Client: The target is major sperm protein from Onchocercidae: MAQSVPPGDIHTQPGSKIVFNAPYDDKHTYHIKITNAGGRRIGWAIKTTNMRRLGVDPPCGVLDPKENVLMAVSCDTFDASKEDINNDRITIEWTNTPDGAAKQFRREWFQGDGMVRRKNLPIEYNL

The starting minibinder is: SSKLERMIKQLIDLFEMFIEEAESLFRFFGKKVERSGELTEEIAKEFMEVFVEILEDFSSEFIDIVEKYAQ

Predicted starting complex, target first:
Amino acid sequence: MAQSVPPGDIHTQPGSKIVFNAPYDDKHTYHIKITNAGGRRIGWAIKTTNMRRLGVDPPCGVLDPKENVLMAVSCDTFDASKEDINNDRITIEWTNTPDGAAKQFRREWFQGDGMVRRKNLPIEYNL
Amino acid sequence: SSKLERMIKQLIDLFEMFIEEAESLFRFFGKKVERSGELTEEIAKEFMEVFVEILEDFSSEFIDIVEKYAQ
Repeated sequence: MAQSVPPGDIHTQPGSKIVFNAPYDDKHTYHIKITNAGGRRIGWAIKTTNMRRLGVDPPCGVLDPKENVLMAVSCDTFDASKEDINNDRITIEWTNTPDGAAKQFRREWFQGDGMVRRKNLPIEYNL
Repeated sequence: SSKLERMIKQLIDLFEMFIEEAESLFRFFGKKVERSGELTEEIAKEFMEVFVEILEDFSSEFIDIVEKYAQ
């Protein structure tokens, strides 16, 4: 039943982008607050453009309505003069969980007939 | 050329994500219409509410990309 209804919205803080600041000679970690602004429990997951440089923790989870999670987004050390800094982002994907499912993330929720919604947060590297 | 090329690449990536999400939306609501036997006012309203949210996010991201490169 829940997967026969479109997923509601999420809110993020920051809402539009993730900013890392130089120097990049030590690991940087910032937190993103992801809030389920909809009326139904969602499963959510993260994709990144650069798995060597960018880490996320936790990479997936389940949120009840109005619940939030703090997700760490990290950037490993790198030489900003030698690497592409203009094409990184994370993508948050989410879908409604089935009625009666345990509150534990299942990848198969994204492979069914339910709608999957997506939100990008581009990464800006200040130099 | 690299500045313009980067903006275009980011806009293309944005359009690709938007197309994937719109396809998911259309398939989802297409199945609702099929089960209902008709496009009801309630189904149309629900579709429009979700579609508007998707468009608002797309528009905001589009503007952010263009502003990044427009100085």

How does it sit on the target?

Consultant: It is a helical design with no reliably predicted placement. Every structure and binding change we discuss comes from computation rather than measurement.

Client: The first round is D57F, in the binder's second helix, where D57 has no assignable contacts. Is predicted binding preserved, improved, or reduced?

Consultant: Reduced, so D57 stays. An aromatic ring replaces a negative charge, but the placement remains uncertain, so contacts cannot explain the loss.

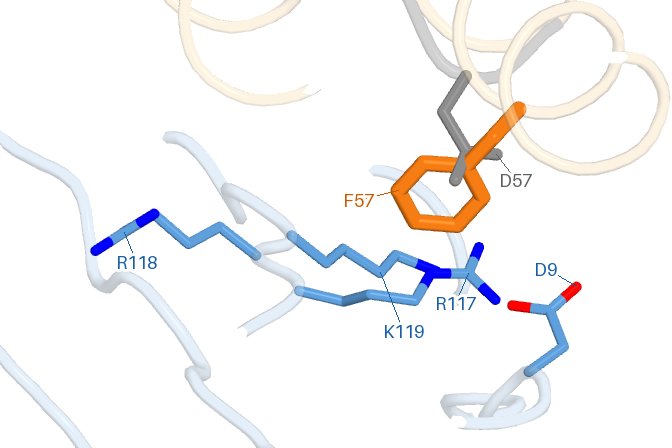
D57F, with the old side chain in gray, the new one in orange, and target D9, R117, R118 and K119 in blue. Throughout, dashed lines are the polar contacts of just the one model drawn; the text goes by what most predictions agree on, which may be fewer bonds.

Client: K31, in the first helix, has no assignable partner either. Does predicted binding survive K31D intact?

Consultant: Yes, it is about the same. The charge reversal leaves the binder's position unresolved and is not carried forward.

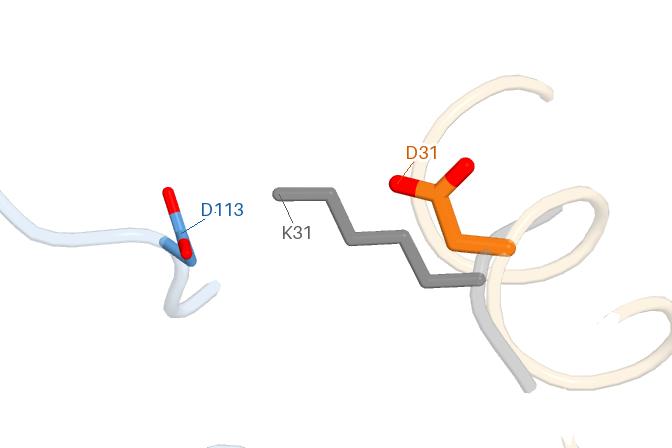
K31D, shown with target D113.

Client: The contacts of L25, in the same helix, are also unknown. If the L25M variant were made, would it be expected to lose grip?

Consultant: No, its predicted grip tightens, making it the best design so far. The binder now has a credible placement, with M25 against target M115. Flexible methionine may fit that nonpolar neighbor better than branched leucine does.

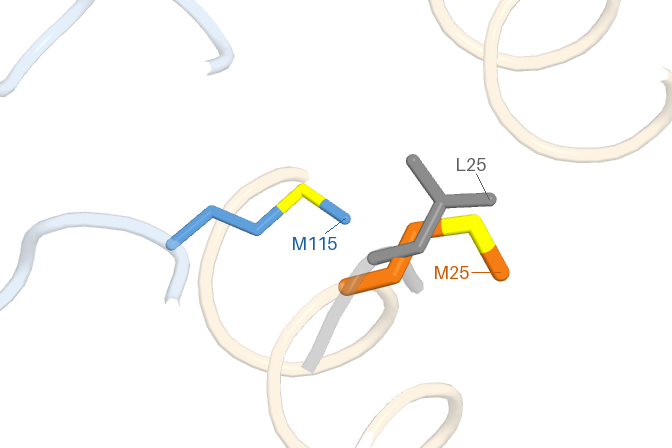
L25M, shown with target M115.

Client: In that design's first helix, D13 forms a salt bridge with target R89, and M17 rests against target R118 and N120. Would you keep or drop D13G with M17V?

Consultant: Keep it; predicted binding improves greatly, and both replacements join M25. G13 only grazes target R89 and N120, while V17 fits against target T91, R118 and N120. Binder E16 takes over the R89 salt bridge, Q10 meets target P122, and the backbone of E20 hydrogen-bonds to target R118. Smaller residues may let the helix settle onto the target's strands, though neither replacement can be credited alone.

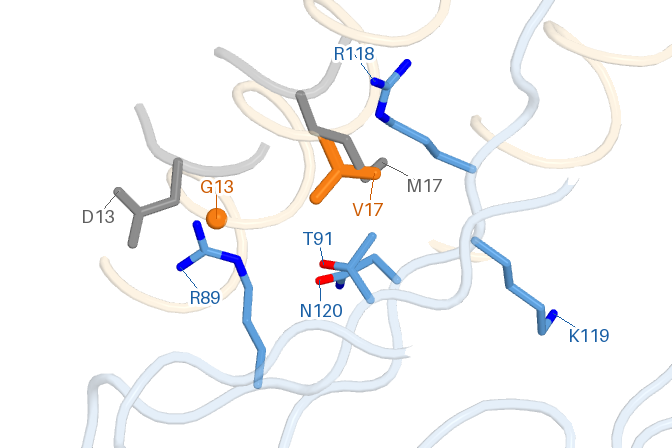
M17V and D13G, shown with target R89, T91, R118, K119 and N120.

Client: V17D puts a charge on the binder where valine meets target T91, R118 and N120. Is modelled binding preserved, improved, or reduced?

Consultant: Sharply reduced, so V17 stays. D17 forms a salt bridge with target R89 and a hydrogen bond with N120, but the packing against T91 and R118 disappears, and binder E16 loses its bridge to R89. The new polar bonds probably cannot repay the cost of drawing a charge out of water and losing valine's fit.

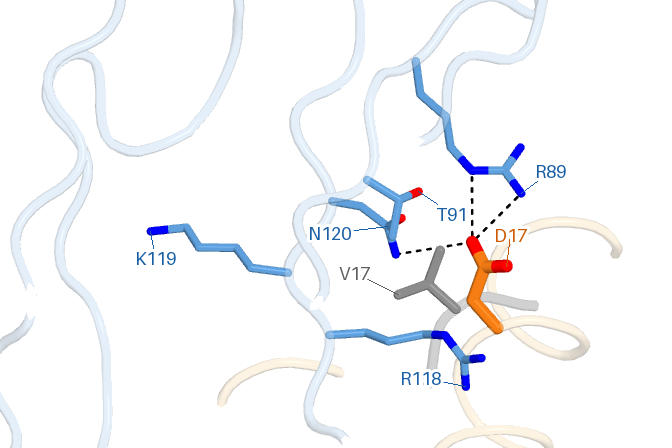
V17D, shown with target R89, T91, R118, K119 and N120.

Client: Binder R6 lies against target N86, G13 grazes target R89 and N120, and M25 meets target M115. Does predicted binding survive R6T, G13I and M25L intact?

Consultant: No, it weakens greatly, and none is kept. T6 and L25 retain their predecessors' partners, and I13 presses against target N87 and R89. Binder Q10, V17 and R35 lose target P122, T91 and D113, respectively. Isoleucine may prop the helix away, and M25L undoes an earlier gain, but their effects cannot be separated from that of R6T.

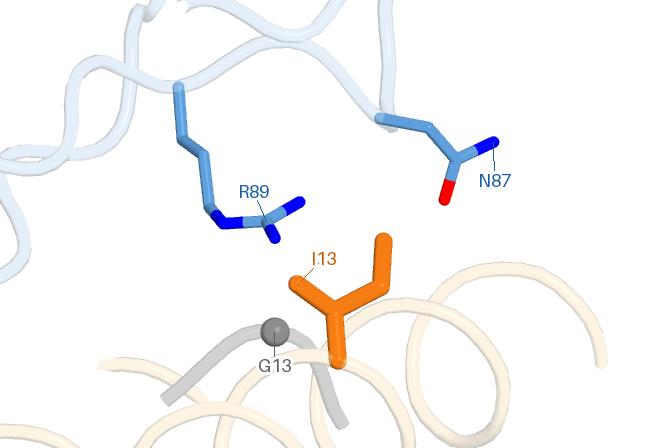
G13I, shown with target N87 and R89.

Client: This round combines G13N, K32L and D64S. G13 sits by target R89 and N120, K32 hydrogen-bonds to the backbone of target S4, and D64, in the second helix, touches target S16. Would the variant lose grip?

Consultant: Yes, its predicted grip loosens greatly, so it is set aside. N13 hydrogen-bonds to target R89, but L32 and S64 hardly reach target S4 and S16. Leucine's side chain cannot donate lysine's hydrogen bond, and serine is shorter than aspartate, so either loss may contribute.

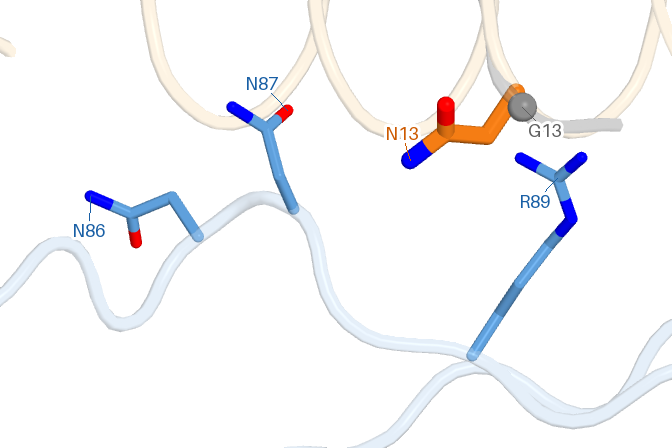
G13N, shown with target N86, N87 and R89.

Client: On the second helix, E46 touches target P6, E61 pairs with target K119, and K68 pairs with target E124 while sitting near the target's positive K17. Would you keep or drop E46S, E61W and K68T together?

Consultant: Either way; predicted binding hardly shifts, and the best design so far stands. W61 lies against target K119, while S46 and T68 only brush their former neighbors. Those salt bridges may add little, or new packing and reduced repulsion may offset their loss.

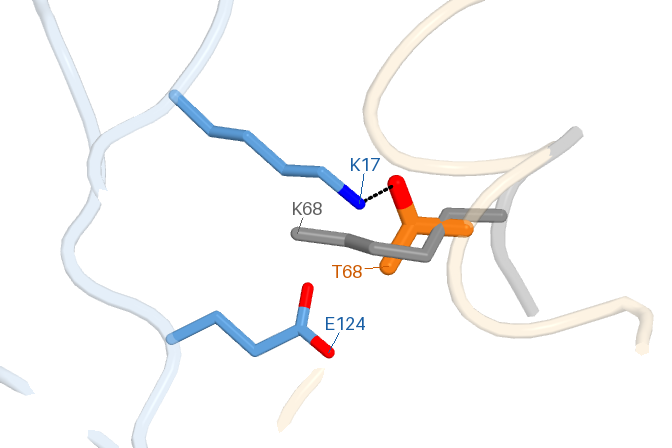
K68T, shown with target K17 and E124.

Client: In the first helix, E16 pairs with target R89, while E21 pairs with target R117 and hydrogen-bonds to the backbone of target R118. Is predicted binding preserved, improved, or reduced following E16W and E21Y?

Consultant: Greatly reduced, so neither is kept. W16 finds no lasting partner. Y21 lies against target M115, R117 and R118 and hydrogen-bonds to R117, but the backbone bond is gone. The aromatic rings seem to be poor substitutes for these polar links.

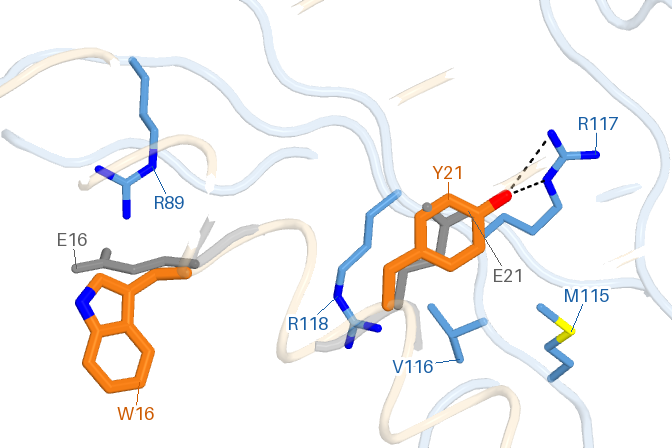
E21Y and E16W, shown with target R89, M115, V116, R117 and R118.

Client: G13N returns, now with E49R in the second helix. G13 skims target R89 and N120, and E49 has no regular partner. Does predicted binding survive intact?

Consultant: Yes, essentially intact, though neither is adopted. N13 hydrogen-bonds to target N87 and R89, and R49 just brushes target P6. Position 13 apparently can accept more than glycine, which points toward K32L or D64S in the earlier loss, unless E49R compensates here.

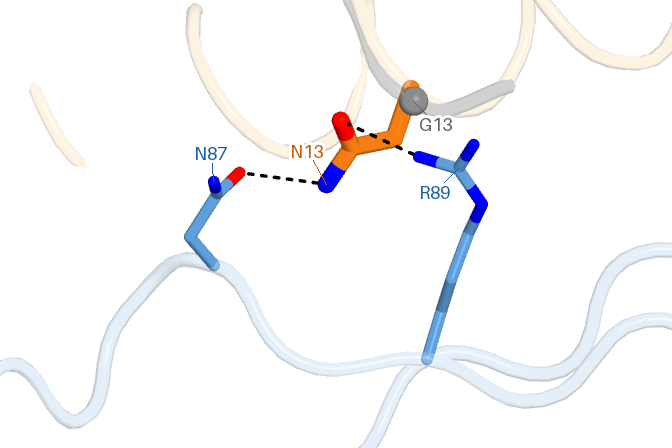
G13N, shown with target N87 and R89.

Client: R6, early in the first helix, rests against target N86. If the R6L variant were made, would it lose grip?

Consultant: Yes, its modelled grip loosens, so R6 stays. L6 still meets target N86, but binder Q10 leaves target P122, and E61 loses its salt bridge with target K119. This polar loop may suit a long, charged side chain better than a nonpolar one.

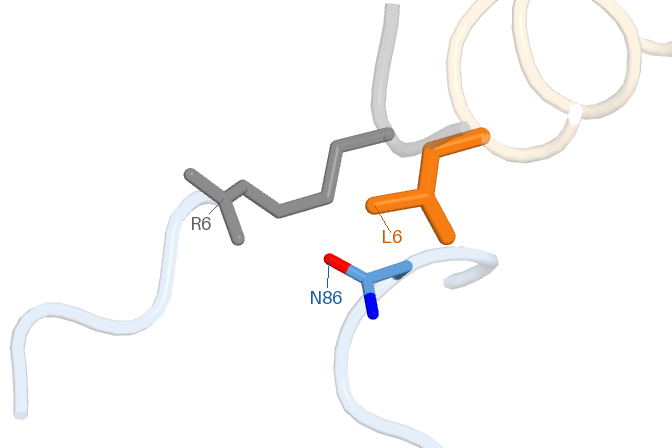
R6L, shown with target N86.

Client: Binder F15 and S60 make no lasting target contact, while E21 holds target R117 and the R118 backbone. Would you keep or drop F15E, E21N and S60K together?

Consultant: Keep them; predicted binding improves, giving a new best design so far. N21 gives up the salt bridge but retains the backbone hydrogen bond, and E15 and K60 stay off the target. Binder K9 now meets target N87, and the backbone of G13 bonds to target N120, although V17 leaves target T91. The shorter asparagine may reseat the helix, but the other replacements could act indirectly.

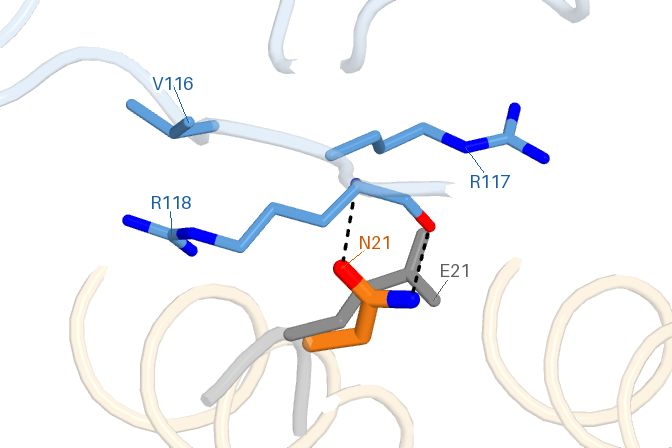
E21N, shown with target V116, R117 and R118.

Client: Neither I12 nor E49 of this binder consistently touches the target. Is computed binding preserved, improved, or reduced following I12E and E49R?

Consultant: Preserved, and neither is carried forward. The new side chains also lack stable partners, which probably explains why their charges matter little.

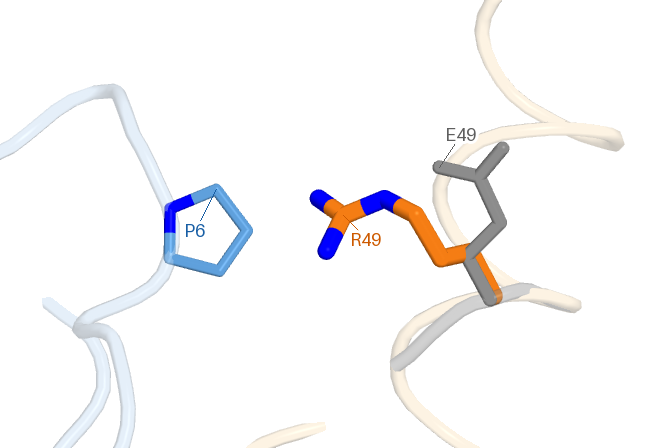
E49R, shown with target P6.

Client: Binder K68 forms a salt bridge with target E124 but lies against the target's like-charged K17. Does predicted binding survive K68D intact?

Consultant: Yes, and it improves, so D68 joins the best design so far. It forms a salt bridge with target K17, while target E124 becomes the like-charged neighbor. Binder I54 and D64 also settle against target M115 and S16, respectively. Pairing with K17 may seat the second helix better than pairing with E124.

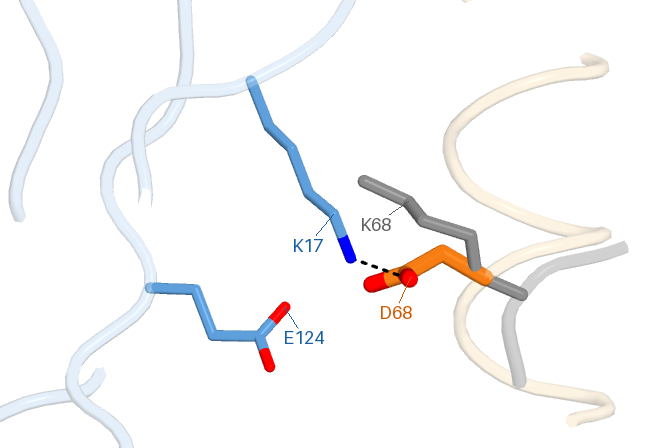
K68D, shown with target K17 and E124.

Client: Binder N21 hydrogen-bonds to the backbone of target R118, and V33, further along the first helix, has no lasting partner. Would a variant with N21W and V33A lose grip?

Consultant: Yes, its predicted grip loosens greatly, and both are discarded. W21 only skims target M115, V116 and R118, the side chain's backbone bond is gone, and binder I54 loses target M115. Tryptophan is probably too bulky here, echoing the tyrosine variant, though V33A may contribute.

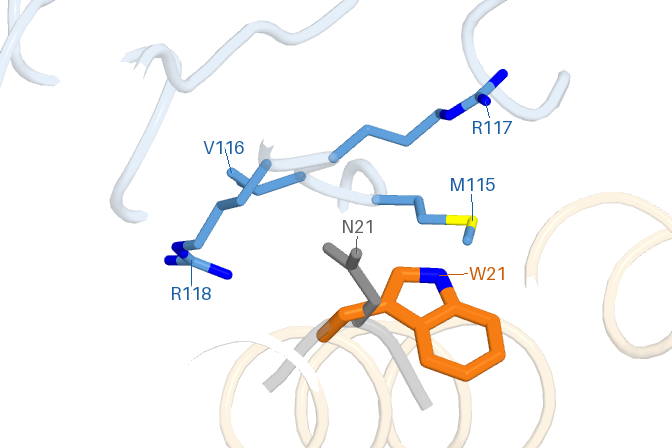
N21W, shown with target M115, V116, R117 and R118.

Client: On the second helix, E46 touches target P6, and V50 nestles against target P6 and M115. Would you keep or drop E46D with V50D?

Consultant: Drop it; predicted binding suffers. D46 loses regular contact, D50 only grazes target P6, and binder K32 loses its bond to target S4. A carboxylate likely suits this nonpolar patch poorly, and shortening residue 46 may add to the cost.

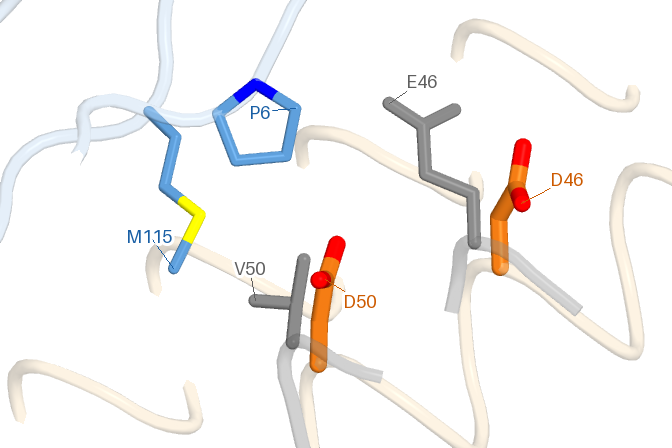
V50D and E46D, shown with target P6 and M115.

Client: Binder E61 now only brushes target K119 and N120. Is predicted binding preserved, improved, or reduced following E61S?

Consultant: Preserved, and E61 stays. S61 has no lasting contact, which suggests that the glutamate contributes little here.

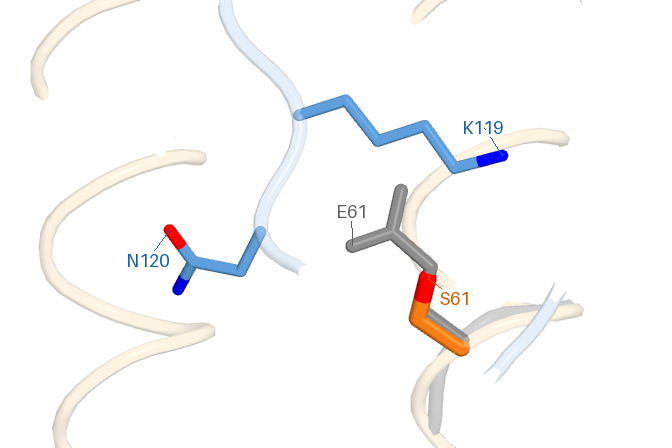
E61S, shown with target K119 and N120.

Client: Which design is best overall?

Consultant: The one carrying D13G, F15E, M17V, E21N, L25M, S60K and K68D: SSKLERMIKQLIGLEEVFIENAESMFRFFGKKVERSGELTEEIAKEFMEVFVEILEDFSKEFIDIVEDYAQ

Its predicted binding is far better than the starting design's, and its interface is modelled with confidence.

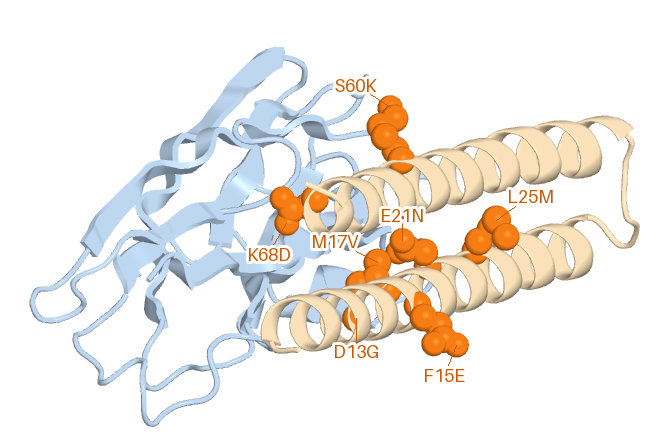
The final complex, with the target in pale blue, the binder in pale orange, and side chains that differ from the start as orange spheres.

Client: What does this target want from a binder?

Consultant: The predictions favor a first helix with compact residues facing the target's strands: glycine at 13, where asparagine also seems tolerated, valine at 17 against target R118 and N120, and asparagine at 21 bonding to the R118 backbone. They also favor nonpolar cover for the target's P6 and M115 patch, supplied by binder M25, F28, V50 and I54, though only M25 is tested alone.

Around that core, the favored design has R6 against target N86, E16 paired with target R89, K32 bonded to the backbone of target S4, and aspartate at 68 facing target K17. Binder positions 12, 49 and 61 appear permissive.

The predictions argue against aspartate at 17 and leucine at 6. Combined replacements also caution, less firmly, against isoleucine at 13, large aromatics at 16 or 21, and aspartate at 50. Overall, they favor a close fit over extra polar bonds that cost nonpolar packing.